Designing a minibinder for a Rhizobium HEPN domain protein

This site poses a problem of mixed chemistry. Its helices expose nonpolar side chains among charges of both signs, with polar loops alongside, so a binder must cover greasy surface while accommodating groups that are otherwise content in water. The target is a HEPN domain-containing protein from an unclassified Rhizobium, and the binder is a helical protein of 74 residues.

Target sequence: MRGDADEWWAYAKEEKDTATVLMAAERWRACYHHAGQSLEFALKALYLRRNSLALMPEQARGAKWHQLEVIAEHAKLEVEIGGLKTDRIRYANWLTARDWNSNARFPGVKTSKAEALDLMSAAFNPSKGIFPWLEKIYLRN

Starting binder: MKTKEQEAREFLEDALEEFNKMLAGWERLVRKYEAVKGKGGEEAEQAAIRAEMSYDLMMSFAGNALRHAKKMLQ

The two are predicted to dock like this:
Amino acid sequence: MRGDADEWWAYAKEEKDTATVLMAAERWRACYHHAGQSLEFALKALYLRRNSLALMPEQARGAKWHQLEVIAEHAKLEVEIGGLKTDRIRYANWLTARDWNSNARFPGVKTSKAEALDLMSAAFNPSKGIFPWLEKIYLRN
Amino acid sequence: MKTKEQEAREFLEDALEEFNKMLAGWERLVRKYEAVKGKGGEEAEQAAIRAEMSYDLMMSFAGNALRHAKKMLQ
Repeated sequence: MRGDADEWWAYAKEEKDTATVLMAAERWRACYHHAGQSLEFALKALYLRRNSLALMPEQARGAKWHQLEVIAEHAKLEVEIGGLKTDRIRYANWLTARDWNSNARFPGVKTSKAEALDLMSAAFNPSKGIFPWLEKIYLRN
Repeated sequence: MKTKEQEAREFLEDALEEFNKMLAGWERLVRKYEAVKGKGGEEAEQAAIRAEMSYDLMMSFAGNALRHAKKMLQ
């Protein structure tokens, strides 16, 4: 995995745009995957920024580096996530987002329209979405 | 100390405020579509898609909010 924090952030924005196109095309499994990938890349950008890392460490690989809550812990977001408890709607959106399952690629697992829309709303609602919340944190640092 | 019912009520009040913002956004997209629908073509089609996506996201938000409040009352 190569790229500095800004490159990871740019990839997060690309994945958001891709998920939006896939939603318009009613490609629900792909939409769900790319929406979660957008948040994963945004959290990885924060991980690099918050830890003053130029690049992703080689040991930052494997299944847990696709789990949004794990990446958020490495990015030192405990205080910000704790603060969401006074922002009830965004906290509910965080709970939806952290349940994103990048392992849905296994045979027999299907992503419904409802699941894709739930994640799109939780991630990208301009007012209460997780992506704009992460963006504010990223731009502050 | 808040009861489960008071906590769910406060959550739903916040959800209604957010829903109303989404509703206003959807209404603006519908007006944009209405302004161009007579032209047809790609512009009208894209305006329709944007309004439909906004509606779907708004209704998904509402469903999620109701499911979350139901869990709070368990």

All structures here are computed, and every effect on binding is a prediction drawn from them, not a measurement. Each trial alters the current lead, initially the starting binder, and is compared with it.

1. Does the M53F variant bind less well than the current lead? Prediction: Yes, far less well. Met53, on the binder's second helix, rests against the target's Met23 and Ala24. With phenylalanine, the model finds no reliable placement, so there are no new contacts to interpret. A rigid ring may not fit where a flexible chain does. Met53 stays.

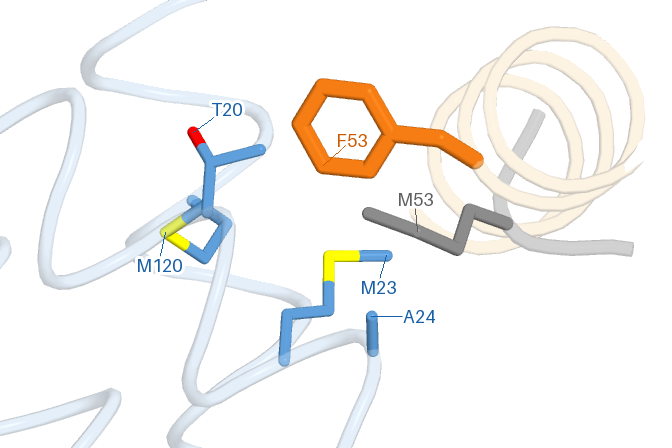
M53F near the target's Thr20, Met23, Ala24 and Met120, with the old side chain gray, the new one orange and target residues blue. Dashes in these pictures mark polar contacts in a single prediction; only those that persist from model to model count as bonds in the text.

2. If I introduce E10Q, does binding go down? Prediction: No, it holds about steady. Glu10, on the binder's first helix, forms a salt bridge with the target's Arg88. Glutamine lies against the same arginine and hydrogen-bonds to it, which apparently makes up for the missing charge. The lead keeps Glu10.

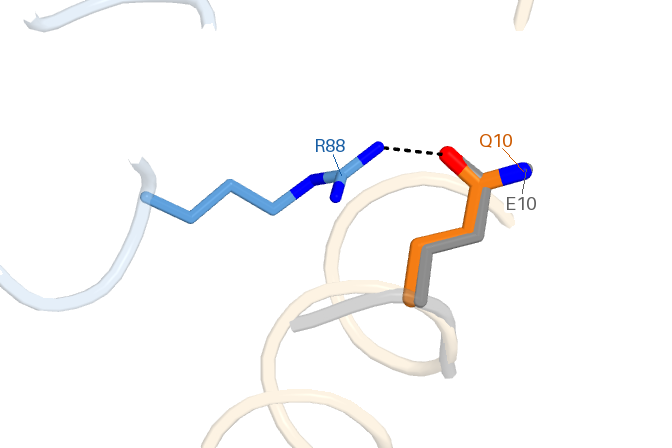
E10Q beside the target's Arg88.

3. Does Q6E help or harm binding? Prediction: Neither, really. Position 6, early in the binder's first helix, makes no lasting contact with the target as glutamine or glutamate, so the added charge probably has little to act on. Gln6 remains.

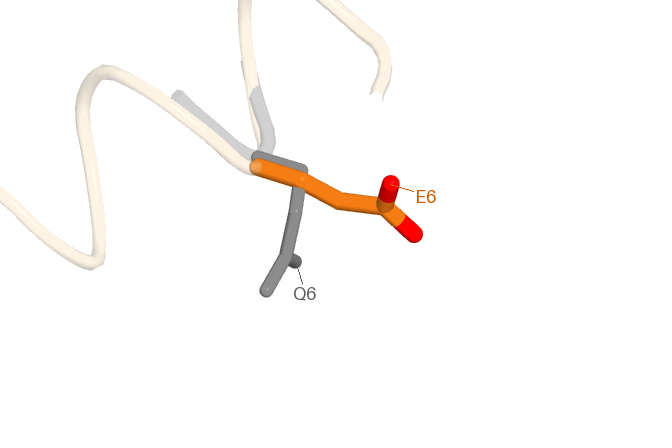
Q6E, with no target residue near enough to be drawn.

4. Is binding lost with M22Q+E52K? Prediction: No, it is gained. Binder position 22, on the first helix, only grazes the target's Asn125 before and after. On the second helix, Glu52 has no lasting partner, whereas Lys52 forms a salt bridge with the target's loop residue Glu26, despite lying near the target's positive Lys113. The binder's Glu10 also settles against the target's Arg88. The new bridge is a plausible cause, though this trial cannot separate the mutations. Both enter the current lead.

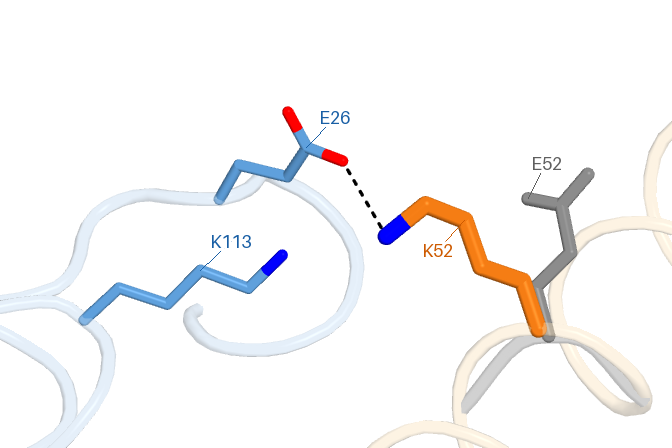
E52K with the target's Glu26 and Lys113.

5. Is the E18Y variant worse at binding than the current lead? Prediction: Yes, much worse. Glu18, on the binder's first helix, hydrogen-bonds to the target's loop residues Asn125 and Ser127 and leans on Lys128. Tyrosine still bonds to Asn125 and touches Lys128, but loses Ser127, and the binder's Glu10 loses its packing against the target's Arg88. A bulky, neutral ring seems a poor substitute for a carboxylate at this polar loop. Glu18 stays.

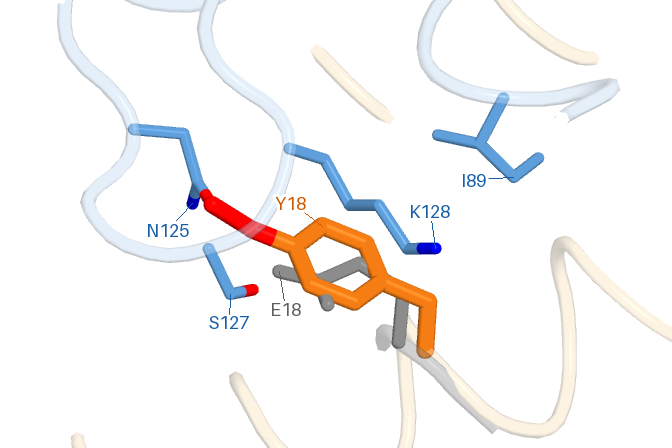
E18Y among the target's Ile89, Asn125, Ser127 and Lys128.

6. Does the K2D+K52N variant bind less well than the current lead? Prediction: Yes, less well. Lys2, in the binder's opening loop, sits near the target's similarly charged Arg88, while aspartate there makes no lasting contact. The binder's Asn52 is no longer near a like charge either, but it gives up the bridge to the target's Glu26. That loss may outweigh any relief from repulsion, although neither mutation is tested alone. Both are dropped.

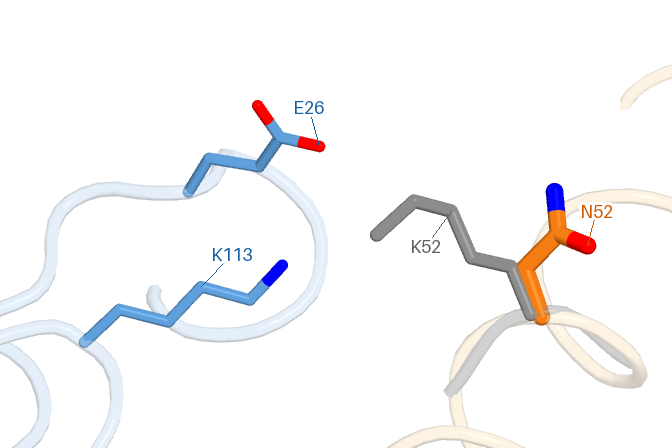
K52N with the target's Glu26 and Lys113.

7. If I introduce E18Q, does binding go down? Prediction: Yes, it drops sharply. The binder's Gln18 keeps the hydrogen bond to the target's Ser127 and the contact with Lys128, but lets go of Asn125, which bonds to the binder's Gln22 instead. Glutamine is nearly glutamate's shape, so together with the tyrosine result this suggests that the carboxylate itself matters, as a charged hydrogen-bond acceptor near a lysine. Glu18 is retained.

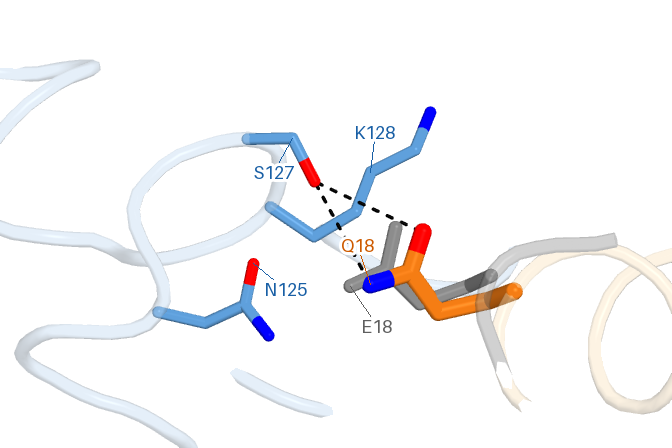
E18Q beside the target's Asn125, Ser127 and Lys128.

8. Does A15V help or harm binding? Prediction: Neither to any real degree. Ala15, on the binder's first helix, just brushes the target's Ile89, and valine makes fuller contact. The binder's Glu18 trades packing against the target's Lys128 for Ile89, and the binder's Asn64 gains a hydrogen bond to the target's Thr96. These shifts may cancel out, since added contacts need not mean added affinity. Ala15 stays.

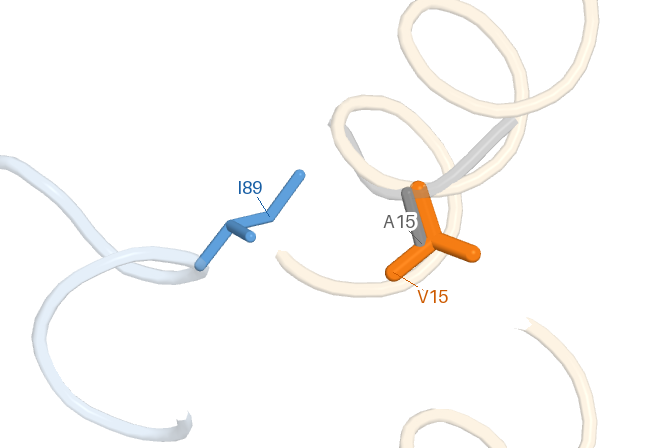
A15V next to the target's Ile89.

9. Is binding lost with M53I? Prediction: Yes, binding declines. The binder's Ile53 meets the target's Met23 and Ala24 just as methionine does, so the contacts do not explain the loss. Isoleucine branches close to the backbone, and like phenylalanine it may adapt to this surface less readily than an unbranched chain. Met53 is kept.

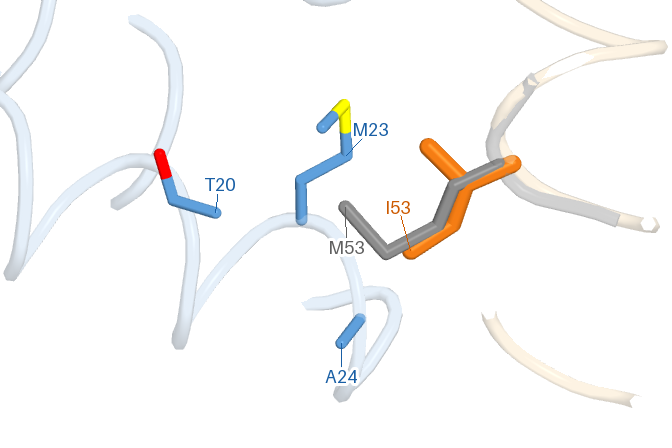
M53I facing the target's Thr20, Met23 and Ala24.

10. Is the D56G variant worse at binding than the current lead? Prediction: Yes, it is far worse. Asp56, on the binder's second helix, forms a salt bridge with the target's Lys113 and lies against Leu117. Glycine loses the bridge and scarcely reaches the leucine. The binder's Lys52 is no longer close to the target's Lys113, but this evidently does not compensate. Glycine also tends to destabilize helices, which may add to the cost. Asp56 remains.

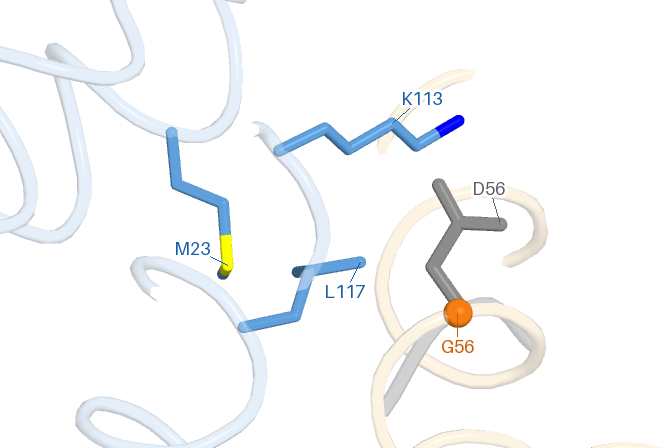
D56G near the target's Met23, Lys113 and Leu117.

11. Does the K52E variant bind less well than the current lead? Prediction: Yes, far less well. The binder's salt bridge to the target's Glu26 gives way to neighboring negative charges. Because the binder's Gln22 is still present, this reversal isolates position 52 and supports lysine as the source of the gain in trial 4. Lys52 stays.

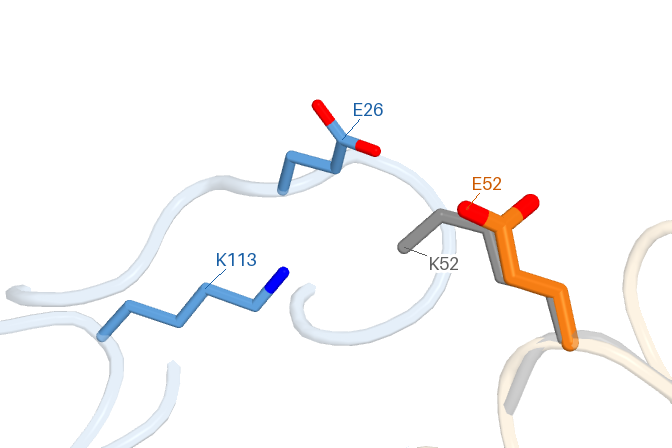
K52E with the target's Glu26 and Lys113.

12. If I introduce D14L+E18Y, does binding go down? Prediction: Yes, it falls steeply. Asp14, on the binder's first helix, bridges to the target's Arg88 and touches Ile89, but leucine keeps only the Ile89 contact. The binder's Tyr18 lies against the target's Ser127 and Lys128 without hydrogen-bonding to the loop. Arg88 gains a bridge to the binder's Glu7 while losing its packing with Glu10. E18Y alone already carries a large predicted cost, so the leucine's share is unclear. Neither is adopted.

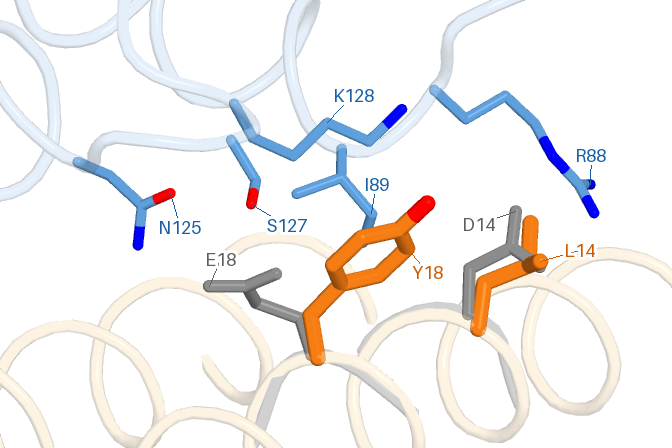
D14L+E18Y with the target's Arg88, Ile89, Asn125, Ser127 and Lys128.

13. Does D14F help or harm binding? Prediction: It harms it greatly. The binder's Phe14 preserves contact with the target's Ile89 but cannot form the salt bridge to Arg88, and the binder's Glu10 again loses its packing against that arginine. Nonpolar contact apparently cannot replace the charge pair here. Asp14 is retained.

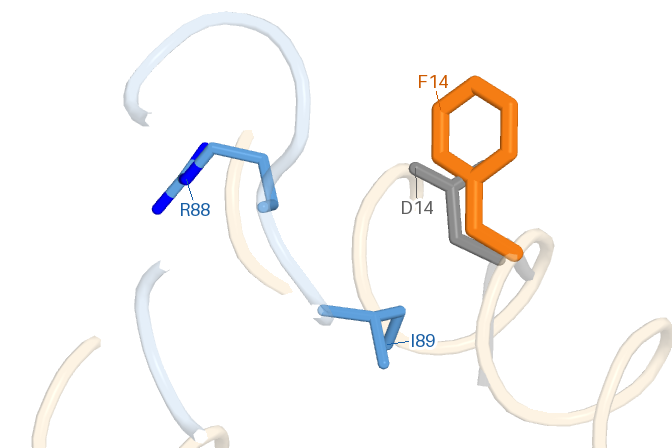
D14F beside the target's Arg88 and Ile89.

14. Is binding lost with M53Y+F61V? Prediction: Yes, it declines heavily. On the binder's second helix, Tyr53 keeps the target's Met23 and reaches Thr20 and Met120, but leaves Ala24. The binder's Phe61 rests on the target's Ile89, whereas the smaller valine loses it and only skims Ser121 and Asn125. Either mutation could be responsible, though the result fits the earlier preference for methionine at 53. The lead is unchanged.

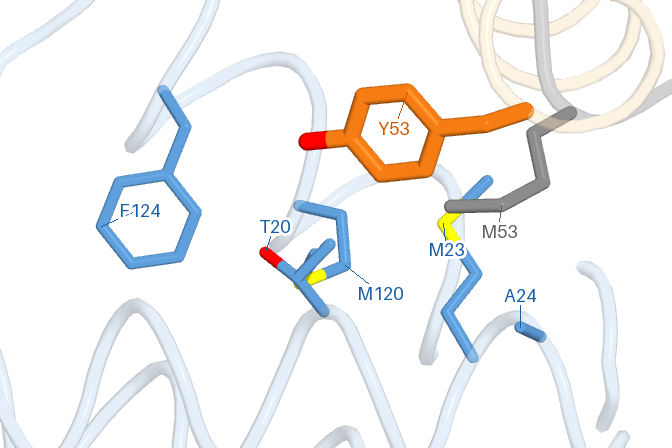
M53Y among the target's Thr20, Met23, Ala24, Met120 and Phe124.

15. Is the S60A variant worse at binding than the current lead? Prediction: No, it is better. Ser60, on the binder's second helix, touches the target's Leu117 and hydrogen-bonds to the backbone of Leu117 and Asp118, as well as to the Asp118 side chain. Alanine keeps just the Leu117 contact, so the contacts alone do not explain the gain. Perhaps those bonds fail to repay the cost of taking a hydroxyl out of water, and alanine also favors a helix more than serine does. S60A joins the current lead.

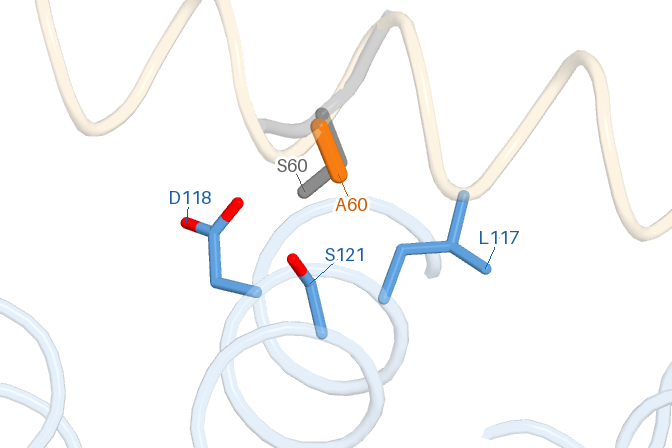
S60A against the target's Leu117, Asp118 and Ser121.

16. Does the E10D+L57F variant bind less well than the current lead? Prediction: Yes, much less well. The binder's shorter Asp10 still bridges to the target's Arg88. Leu57, on the binder's second helix, nestles against the target's Met23, Met120 and Ser121, while phenylalanine keeps the methionines and loses the serine. A poorly fitting ring is a reasonable suspect, but neither mutation is isolated. Both are dropped.

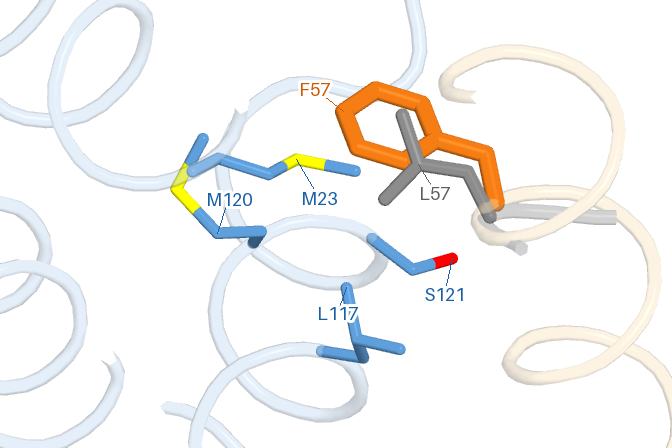
L57F with the target's Met23, Leu117, Met120 and Ser121.

The best design overall carries M22Q+E52K+S60A. It is predicted to bind far better than the starting binder, and its interface is modelled with confidence.

Final binder: MKTKEQEAREFLEDALEEFNKQLAGWERLVRKYEAVKGKGGEEAEQAAIRAKMSYDLMMAFAGNALRHAKKMLQ

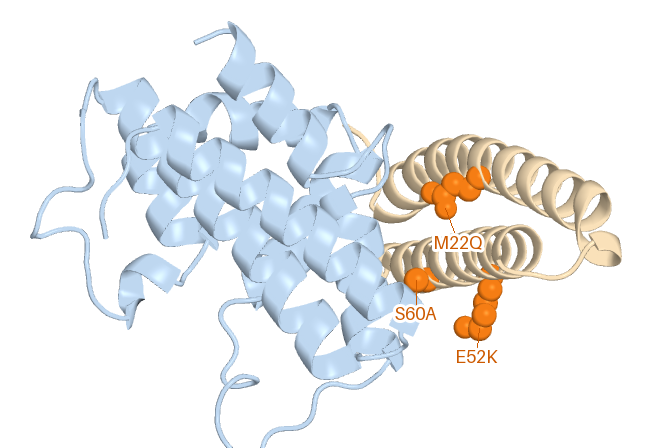
The final complex, with the target pale blue, the binder pale orange and side chains that differ from the start as orange spheres.

On the binder's first helix, the predictions favor Asp14 facing the target's Arg88 and Glu18 at the target loop bearing Asn125, Ser127 and Lys128. Binder position 10 accepts glutamate or glutamine, and positions 6 and 15 tolerate the modest changes tried.

On the second helix, they favor Lys52 opposite the target's Glu26, flexible Met53 against Met23 and Ala24, and small, nonpolar Ala60 against Leu117. The binder's Asp56 is preferred to glycine, although the final model shows only its Leu117 contact and no bridge to Lys113. Support for the binder's Leu57 and Phe61 comes only from paired mutations. Its Phe11, Ile49, Arg67 and His68 also touch the target but are untested.

The predictions argue against removing the binder's negative charge at 14 or 18, placing an acid at 52, putting a ring or branched chain at 53, and using glycine at 56. Overall, they favor matched charges around nonpolar side chains that fit without added bulk.